Designing a helical minibinder against a bacterial PIN family toxin component

The site on this target, a putative PIN family toxin component of a bacterial toxin-antitoxin system, is a largely helical patch of leucines, isoleucines and aromatic rings, bordered by charged side chains and polar loops. A binder has to cover that greasy surface while meeting the polar groups around it. No binding measurements lie behind what follows, and every structure and outcome is a prediction.

Target sequence: MKIVIDTNVVFAALKSQRGASFKLISLLSSERFSIAISVPLVIEYEAILKRGRLSTAITEKDIADFIDFFCYIGDQQEIFFLWRPFLPDSGDDHILEVAVASNCDAIVTYNKRHFKNVEKFGIRVLDPKEFLIELGVIL

Starting binder sequence: QLTREERAAAAFAYFFFLLLYEEALEERREDGDGSDEEREEAREEAMEVAEELYEQAVRLLRRRRRRRA

Co-folded model of the target and the binder:
């Protein structure tokens, strides 16, 4: 199962270690699923993590090193911004483009309204809890 | 010296260690007195989880390297 993880899920994982998004990100090493990424998406991940630091113990270098892990495990998809504008917020179009180009099964996001009409591409829109249920990791 | 895969796995695990350690400290601060023993317990708890994540990440990255070779 291959997914694209929206930036708000990565941010939420840093805000609550008890939430579904934290559990999802902790499972990146488990091979229960794979992720698709792109250069613009990784840049968004890094920016949101730097803005949302949770403690003084987490440095910008720690964030950069963590993002390098995403780059190592992710299916890196080159995108050409050919899908614009398609979604209600055109800033999200690159996420859909990655999902389609990489043949992803789902986009995982807290902002489902931003991804209207993507199911016609065979791509589901799930929040982190729904995704974990589908994986069989929680009930 | 660590391989590239080992460095990436360590970075992933360390990031999680920091988050887990902070949460464990916060939990104990609410219920405990913040003693050195409680801080060490929080650290050990976070480290146990982080070590498991490290091992899983190393295995994942090594399998991905072999498939590309």
């Amino acid at each position: 199962m291959k997914i694209v993880i929206d930036t708000n899920v990565v941010f939420a994982a840093l805000k609550s270690q008890r939430g579904a998004s934290f559990k999802l990100i902790s499972l990146l090493s488990s091979e229960r699923f794979s992720i698709a990424i792109s250069v613009p998406l990784v840049i968004e991940y890094e920016a949101i993590l730097k803005r949302g630091r949770l403690s003084t113990a987490i440095t910008e270098k720690d964030i950069a090193d963590f993002i390098d892990f995403f780059c190592y495990i992710g299916d890196q998809q080159e995108i050409f911004f050919l899908w614009r504008p398609f979604l209600p917020d055109s800033g999200d179009d690159h996420i859909l483009e990655v999902a389609v180009a990489s043949n992803c099964d789902a986009i995982v996001t807290y902002n489902k309204r931003h991804f209207k009409n993507v199911e016609k591409f065979g791509i589901r829109v799930l929040d982190p809890k729904e995704f974990l249920i589908e994986l069989g990791v929680i009930l | 010296q660590l391989t590239r895969e080992e460095r990436a796995a360590a970075a992933f695990a360390y990031f999680f260690f920091l988050l887990l350690y902070e949460e464990a400290l916060e939990e104990r601060r609410e219920d405990g007195d913040g003693s050195d023993e409680e801080r060490e317990e929080a650290r050990e708890e976070a480290m146990e989880v982080a070590e498991e994540l490290y091992e899983q990440a190393v295995r994942l990255l090594r399998r991905r390297r072999r498939r590309r070779a």

The binder meets the site with two helices. The first lays Phe12, Phe15, Phe16 and Leu19 across the target's Leu14, Phe22, Ile58, Phe66 and Phe69. The second runs past the target's Ser29, Glu31, Tyr72 and Ile73. All changes are in the binder, and each variant is compared with its parent, the best design up to that point.

1. R4P is predicted to be tolerated. Arg4, early in the binder's first helix, lies against target Tyr72 and hydrogen bonds to it, whereas proline hardly reaches the ring. That hydrogen bond appears dispensable, and proline is generally easiest to accommodate near the start of a helix. The starting design remains the parent.

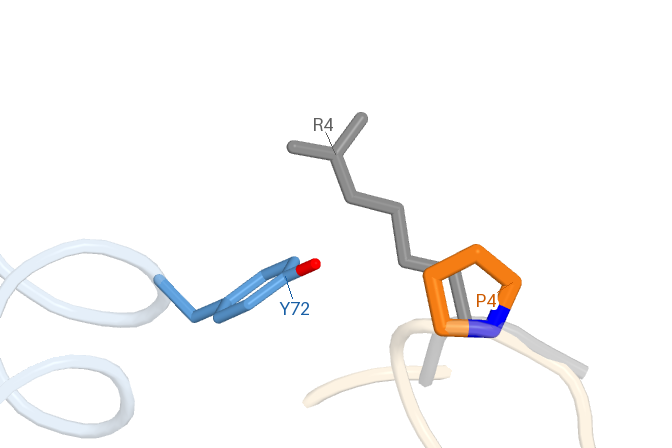
R4P beside target Tyr72, with the old side chain in gray, the new one in orange and target residues in blue. In every panel, a dashed line is a polar contact in that particular model; the text counts only contacts that most of the models share.

2. L60N leaves predicted binding about where it was. In the second helix, Leu60 touches target Ser29, Glu31 and Ile73. Asparagine keeps Ser29 and Glu31 but loses Ile73, while binder Phe12 picks up Ser29. This partly polar spot does not seem to require a hydrophobic residue. The change is not kept.

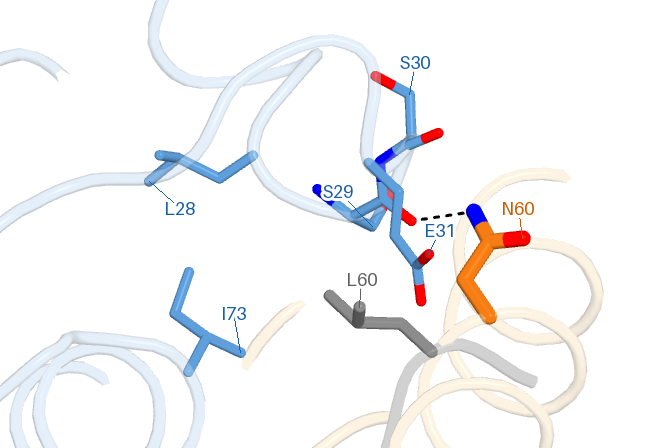
L60N among target Leu28, Ser29, Ser30, Glu31 and Ile73.

3. F15D is predicted to be damaging. Binder Phe15, in the first helix, rests on target Leu14, Ile58 and Phe66, and with aspartate the complex cannot be placed reliably. A likely cause is the cost of stripping water from a carboxylate in a hydrophobic spot with acidic residues nearby. Phe15 stays.

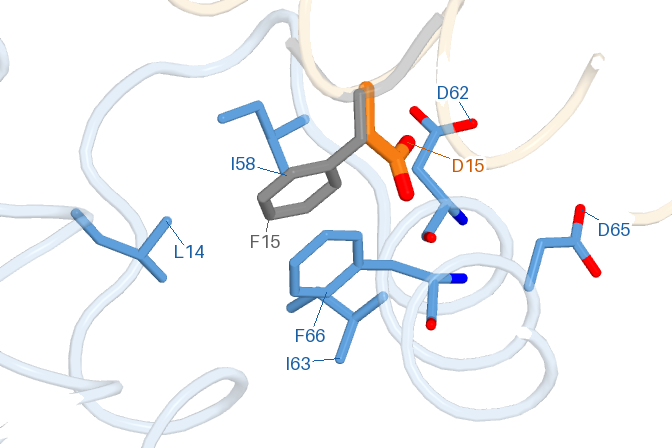
F15D laid onto the parent's pose, near target Leu14, Ile58, Asp62, Asp65 and Phe66.

4. F15N is also expected to be a weaker binder, and is dropped. Again no dependable binding geometry emerges. Asparagine is neutral, so charge alone cannot account for both results. The surface formed by target Leu14, Ile58 and Phe66 probably disfavors polar groups, to which it offers little hydrogen bonding.

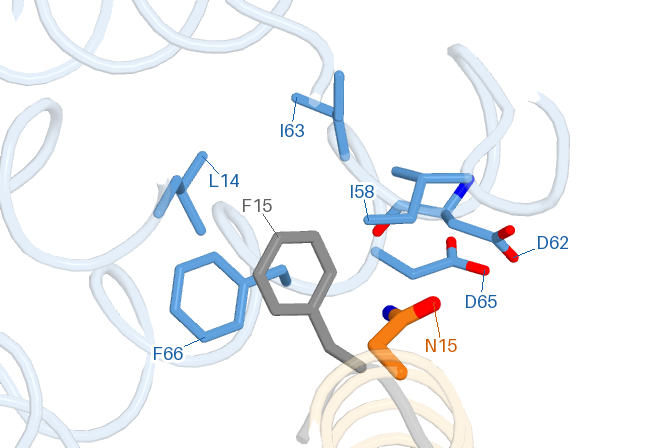
F15N laid onto the parent's pose, near target Leu14, Ile58 and Phe66.

5. Together, A11G and F12R are predicted to weaken binding. In the parent's first helix, Ala11 touches target Asp65, and Phe12 sits among target Ser26, Leu28, Phe66 and Phe69. The variant's position on the target is uncertain. Glycine may loosen the helix, and arginine brings charge into a mostly nonpolar site, but their effects cannot be separated. Neither is kept.

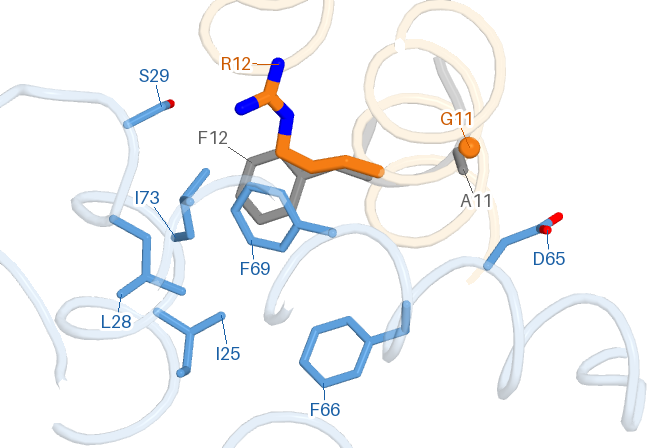
A11G and F12R with target Ile25, Leu28, Asp65, Phe66 and Phe69.

6. The pair E22F and L60Y is predicted to be tolerated, though with real doubt. Binder Glu22, in the first helix, only grazes target Ser55, and Leu60 meets target Ser29, Glu31 and Ile73. The variant has no trustworthy binding arrangement, so there is no telling what either new ring does. The parent stands.

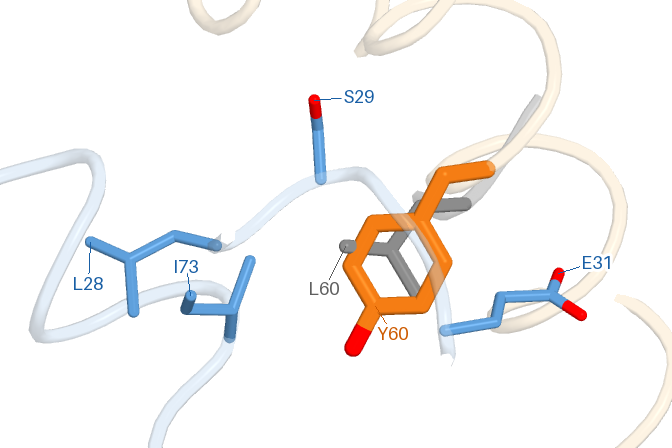
L60Y near target Leu28, Ser29, Glu31 and Ile73.

7. L61V is predicted to strengthen binding by a large margin. Both leucine and valine at this second-helix position touch target Phe69 and Tyr72, and the differences appear in the first helix. Binder Arg4 gains a salt bridge to target Asp68, binder Glu5 reaches target Tyr72, and binder Ala8 meets target Asp68. Meanwhile, binder Phe16 and Leu19 lose target Phe66 and Ile58, respectively. The shorter side chain may let the binder settle differently against the target's aromatic rings. This variant becomes the parent.

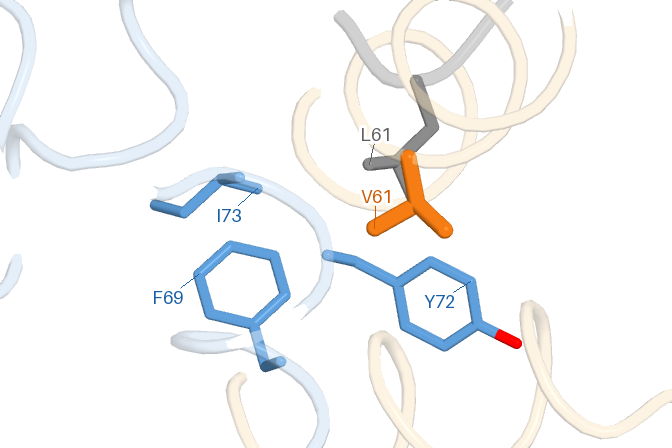
L61V against target Phe69, Tyr72 and Ile73.

8. Combining A8M with L19R is predicted to be severely damaging. In the first helix, Ala8 fits against target Asp68, Phe69 and Tyr72, and Leu19 against target Leu14 and Phe22. No reliable complex is modelled for the variant. Methionine may crowd a space suited to alanine, or arginine may sit poorly on the nonpolar surface, and either could be responsible. Both are discarded.

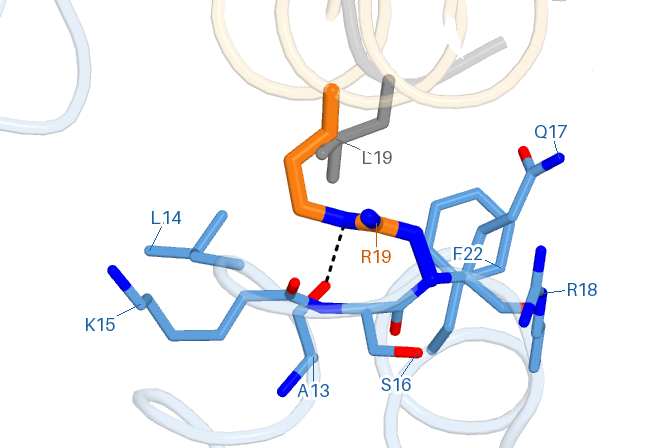
L19R near target Leu14, Gln17, Arg18 and Phe22.

9. With L18V and L60K, the design is expected to be a stronger binder. Val18, in the first helix, keeps leucine's contacts with target Ala57 and Ile58. Lys60 retains target Ser29, Glu31 and Ile73, adds Ser30, and hydrogen bonds to the target backbone at Leu28, Ser30 and Phe33. Lysine suits such a loop, since its hydrocarbon stem can lie along side chains while its ammonium group reaches carbonyl oxygens. Elsewhere, binder Phe12 gains target Ser29, binder Glu22 hydrogen bonds to target Ser55, and binder Glu27 pairs with target Arg18. The contacts point toward lysine, but the gain belongs to the pair, and both changes enter the parent.

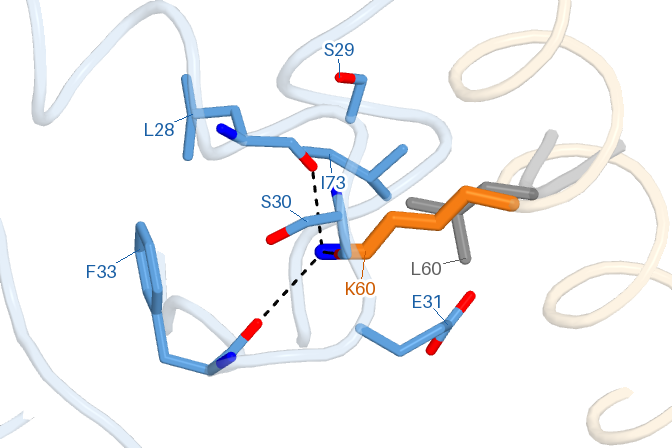
L60K with target Leu28, Ser29, Ser30, Glu31, Phe33 and Ile73.

10. D36P makes no appreciable difference to predicted binding. Position 36 lies near the start of the binder's second helix, where neither aspartate nor proline has a lasting contact with the target. The parent keeps Asp36.

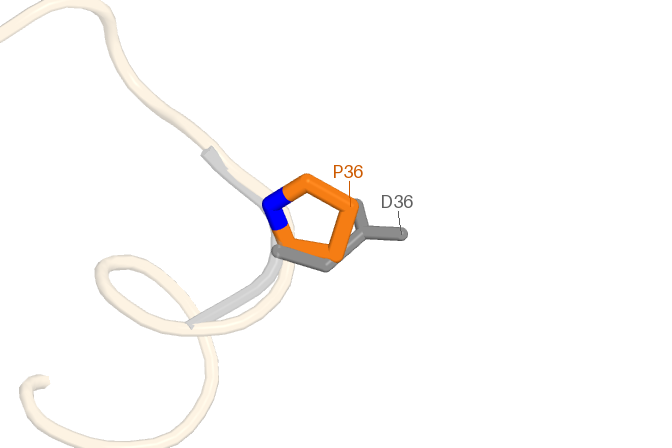
D36P, with no target residue close enough to be drawn.

11. R64K is predicted to be tolerated. Arg64, in the second helix, leans on target Ile73, hydrogen bonds to its backbone and forms a salt bridge with target Asp75. Lysine retains only the side-by-side contact with Ile73, while binder Leu19 gains target Gln17. The polar links seem to add little, perhaps because water competes for them. Arg64 stays.

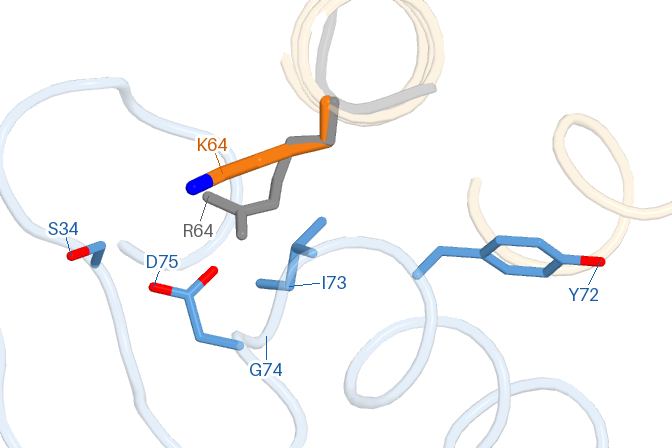
R64K beside target Tyr72, Ile73, Gly74 and Asp75.

12. K60E with R68F is predicted to weaken binding. Glu60 still touches target Ser29 and Ile73, but it loses lysine's backbone hydrogen bonds and puts a negative charge near target Glu31. Binder Phe12 also loses target Ser29. At the binder's C-terminal end, Arg68 only brushes target Cys71, Tyr72 and Gly74, and phenylalanine finds no stable partner. The charge reversal is the likelier cause, though it is not tested alone. Neither change is kept.

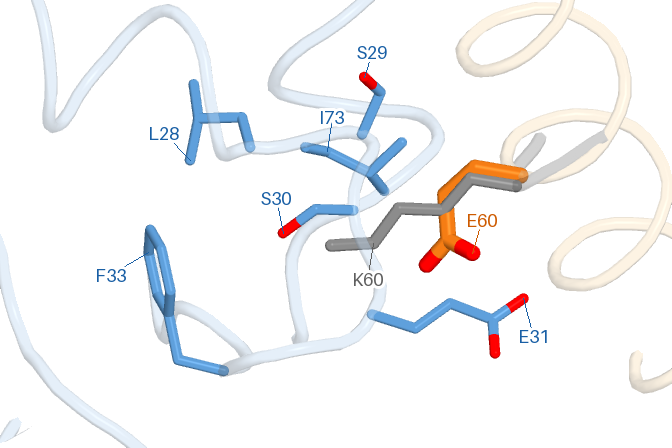
K60E among target Leu28, Ser29, Ser30, Glu31, Phe33 and Ile73.

13. For L19K, predicted binding is essentially unchanged. Lysine touches target Leu14 and Phe22 just as leucine does, presumably through its stem, with the charge left in water. Position 19 can therefore accept a positive residue, which cautions against blaming variant 8 on charge alone. Leu19 is retained.

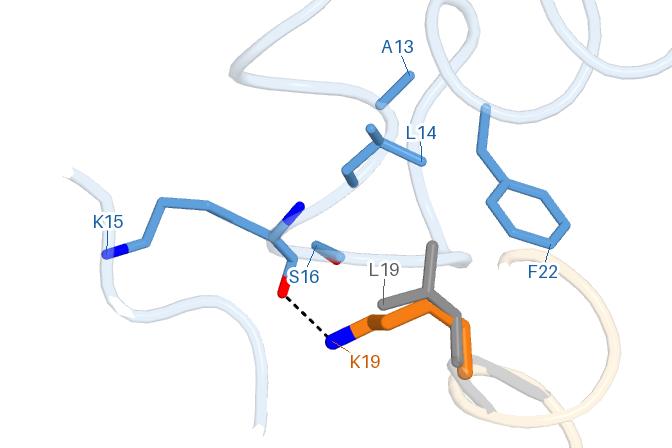
L19K near target Ala13, Leu14, Lys15, Ser16 and Phe22.

14. F16L and R64K together are predicted to be tolerated. In the first helix, Leu16 holds target Phe22 and Ser26 but gives up Ile25. This time Lys64 keeps arginine's links to target Ile73 and Asp75, so their loss in variant 11 is not inevitable. Other contacts are traded: binder Ala9, Leu19 and Glu22 gain target Phe69, Gln17 and Ser55, while binder Phe12, Phe15 and Val61 lose target Ser29, Asp62 and Tyr72, respectively. An aliphatic residue seems adequate at 16, but the parent stands.

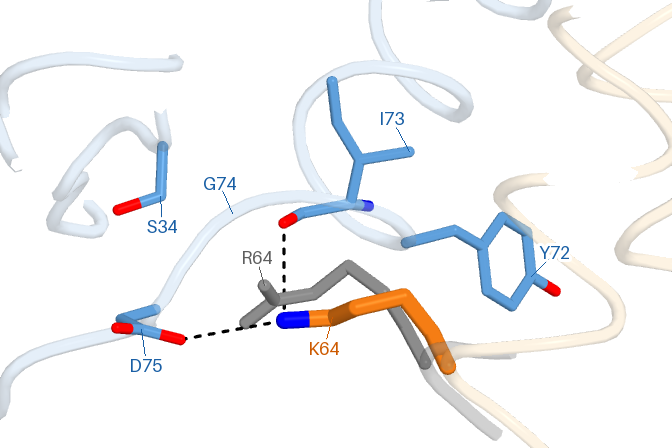
R64K with target Ser34, Tyr72, Ile73, Gly74 and Asp75.

15. R63K has a neutral predicted effect. Arg63, in the second helix, forms a salt bridge with target Glu31, which lysine scarcely reaches. This ion pair apparently contributes little, and the change is not adopted.

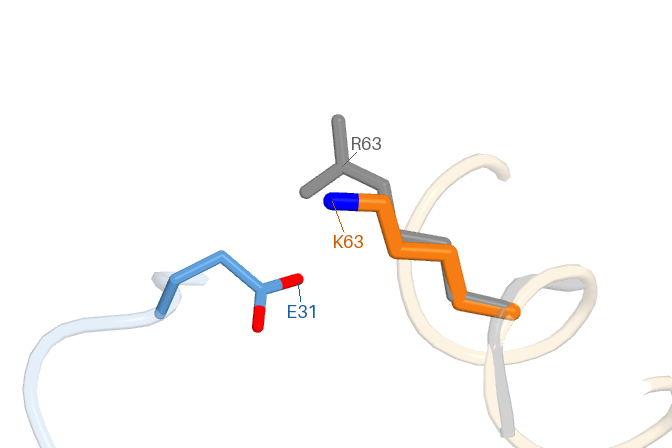
R63K beside target Glu31.

16. K60S is expected to give a weaker binder. Serine touches only target Ser29 and hydrogen bonds to its backbone. Gone are lysine's bonds to target Leu28, Ser30 and Phe33 and its contacts with Glu31 and Ile73, and binder Phe12 loses target Ser26 and Ser29. This single change shows that position 60 matters in this parent, probably through lysine's reach and charged tip. Lys60 stays.

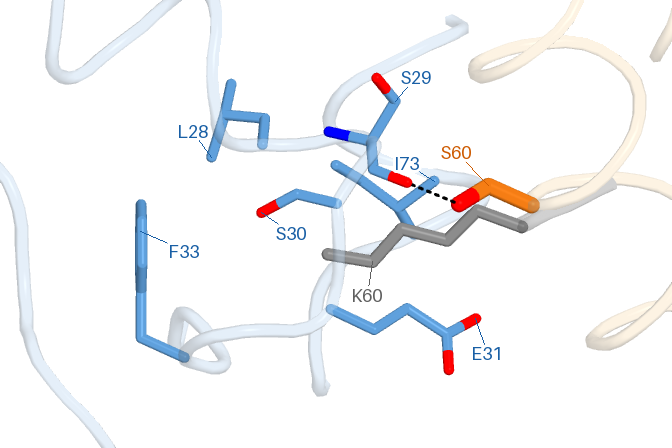
K60S among target Leu28, Ser29, Ser30, Glu31, Phe33 and Ile73.

17. R63Y with R64Y is predicted to be tolerated. Binder Tyr63 makes no persistent target contact, and binder Tyr64 lies against target Ile73 without arginine's backbone hydrogen bond. The salt bridges to target Glu31 and Asp75 both disappear, again suggesting that they are optional. The parent keeps its arginines.

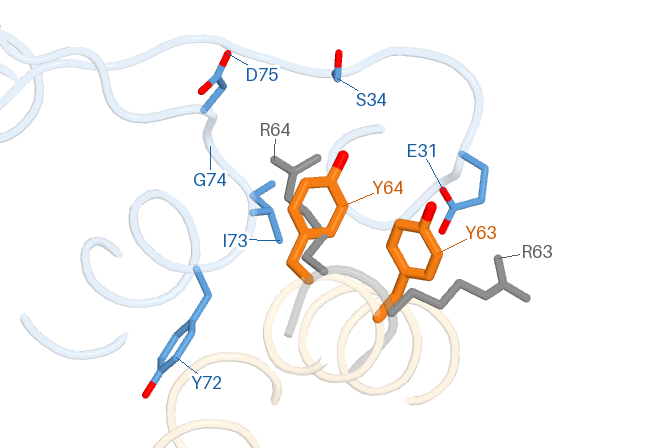
R63Y and R64Y near target Glu31, Ile73, Gly74 and Asp75.

18. F15V is predicted to be advantageous. In this parent, Phe15 touches target Leu54, Ile58, Asp62, Ile63 and Phe66, whereas valine meets Leu14, Ile58 and Phe66. Binder Ala9, Phe16 and Leu19 gain target Phe69, Phe66 and Gln17, while binder Phe12 and Val61 lose target Ser29 and Tyr72, respectively. Unlike aspartate and asparagine, valine keeps the site nonpolar, and its smaller bulk may let neighboring residues seat better. The change is kept.

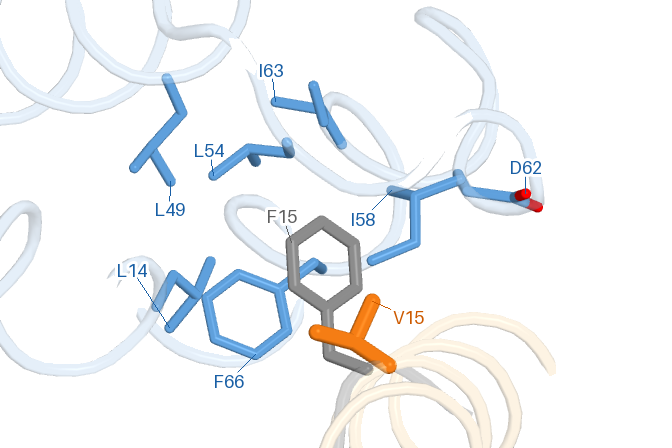
F15V with target Leu14, Leu54, Ile58, Asp62, Ile63 and Phe66.

Variant 18 is the best design overall, carrying F15V, L18V, L60K and L61V. It has a confidently modelled interface and is expected to be a much stronger binder than the starting design.

Final binder sequence: QLTREERAAAAFAYVFFVLLYEEALEERREDGDGSDEEREEAREEAMEVAEELYEQAVRKVRRRRRRRA

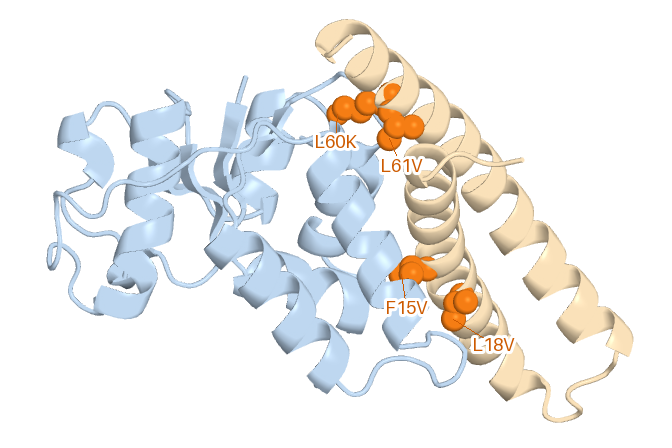
The final complex, with the target in pale blue, the binder in pale orange and the side chains that differ from the start as orange spheres.

The predictions favor a nonpolar face on the first helix, with binder positions 12, 15, 16, 18 and 19 covering target Leu14, Phe22, Ile25, Leu28, Ile58, Phe66 and Phe69. Fit appears to matter more than bulk. Valine is preferred to phenylalanine at binder position 15 and strongly preferred to leucine at 61, in the second helix beside target Phe69. Leucine appears acceptable at binder position 16, and lysine at 19. For the target loop around Ser30, the favored partner is lysine at binder position 60, long enough to donate hydrogen bonds to the backbone. Binder positions 4, 36, 63 and 64 look permissive.

The predictions argue against aspartate or asparagine at binder position 15, and against replacing Lys60 with serine. Glutamate at 60, glycine at 11, arginine at 12 or 19 and methionine at 8 also call for caution, although each appears only in a damaging pair. The safest expectation is to keep alanine at binder positions 8 and 11, phenylalanine at 12, compact hydrophobic residues at 15 and 61, and lysine at 60.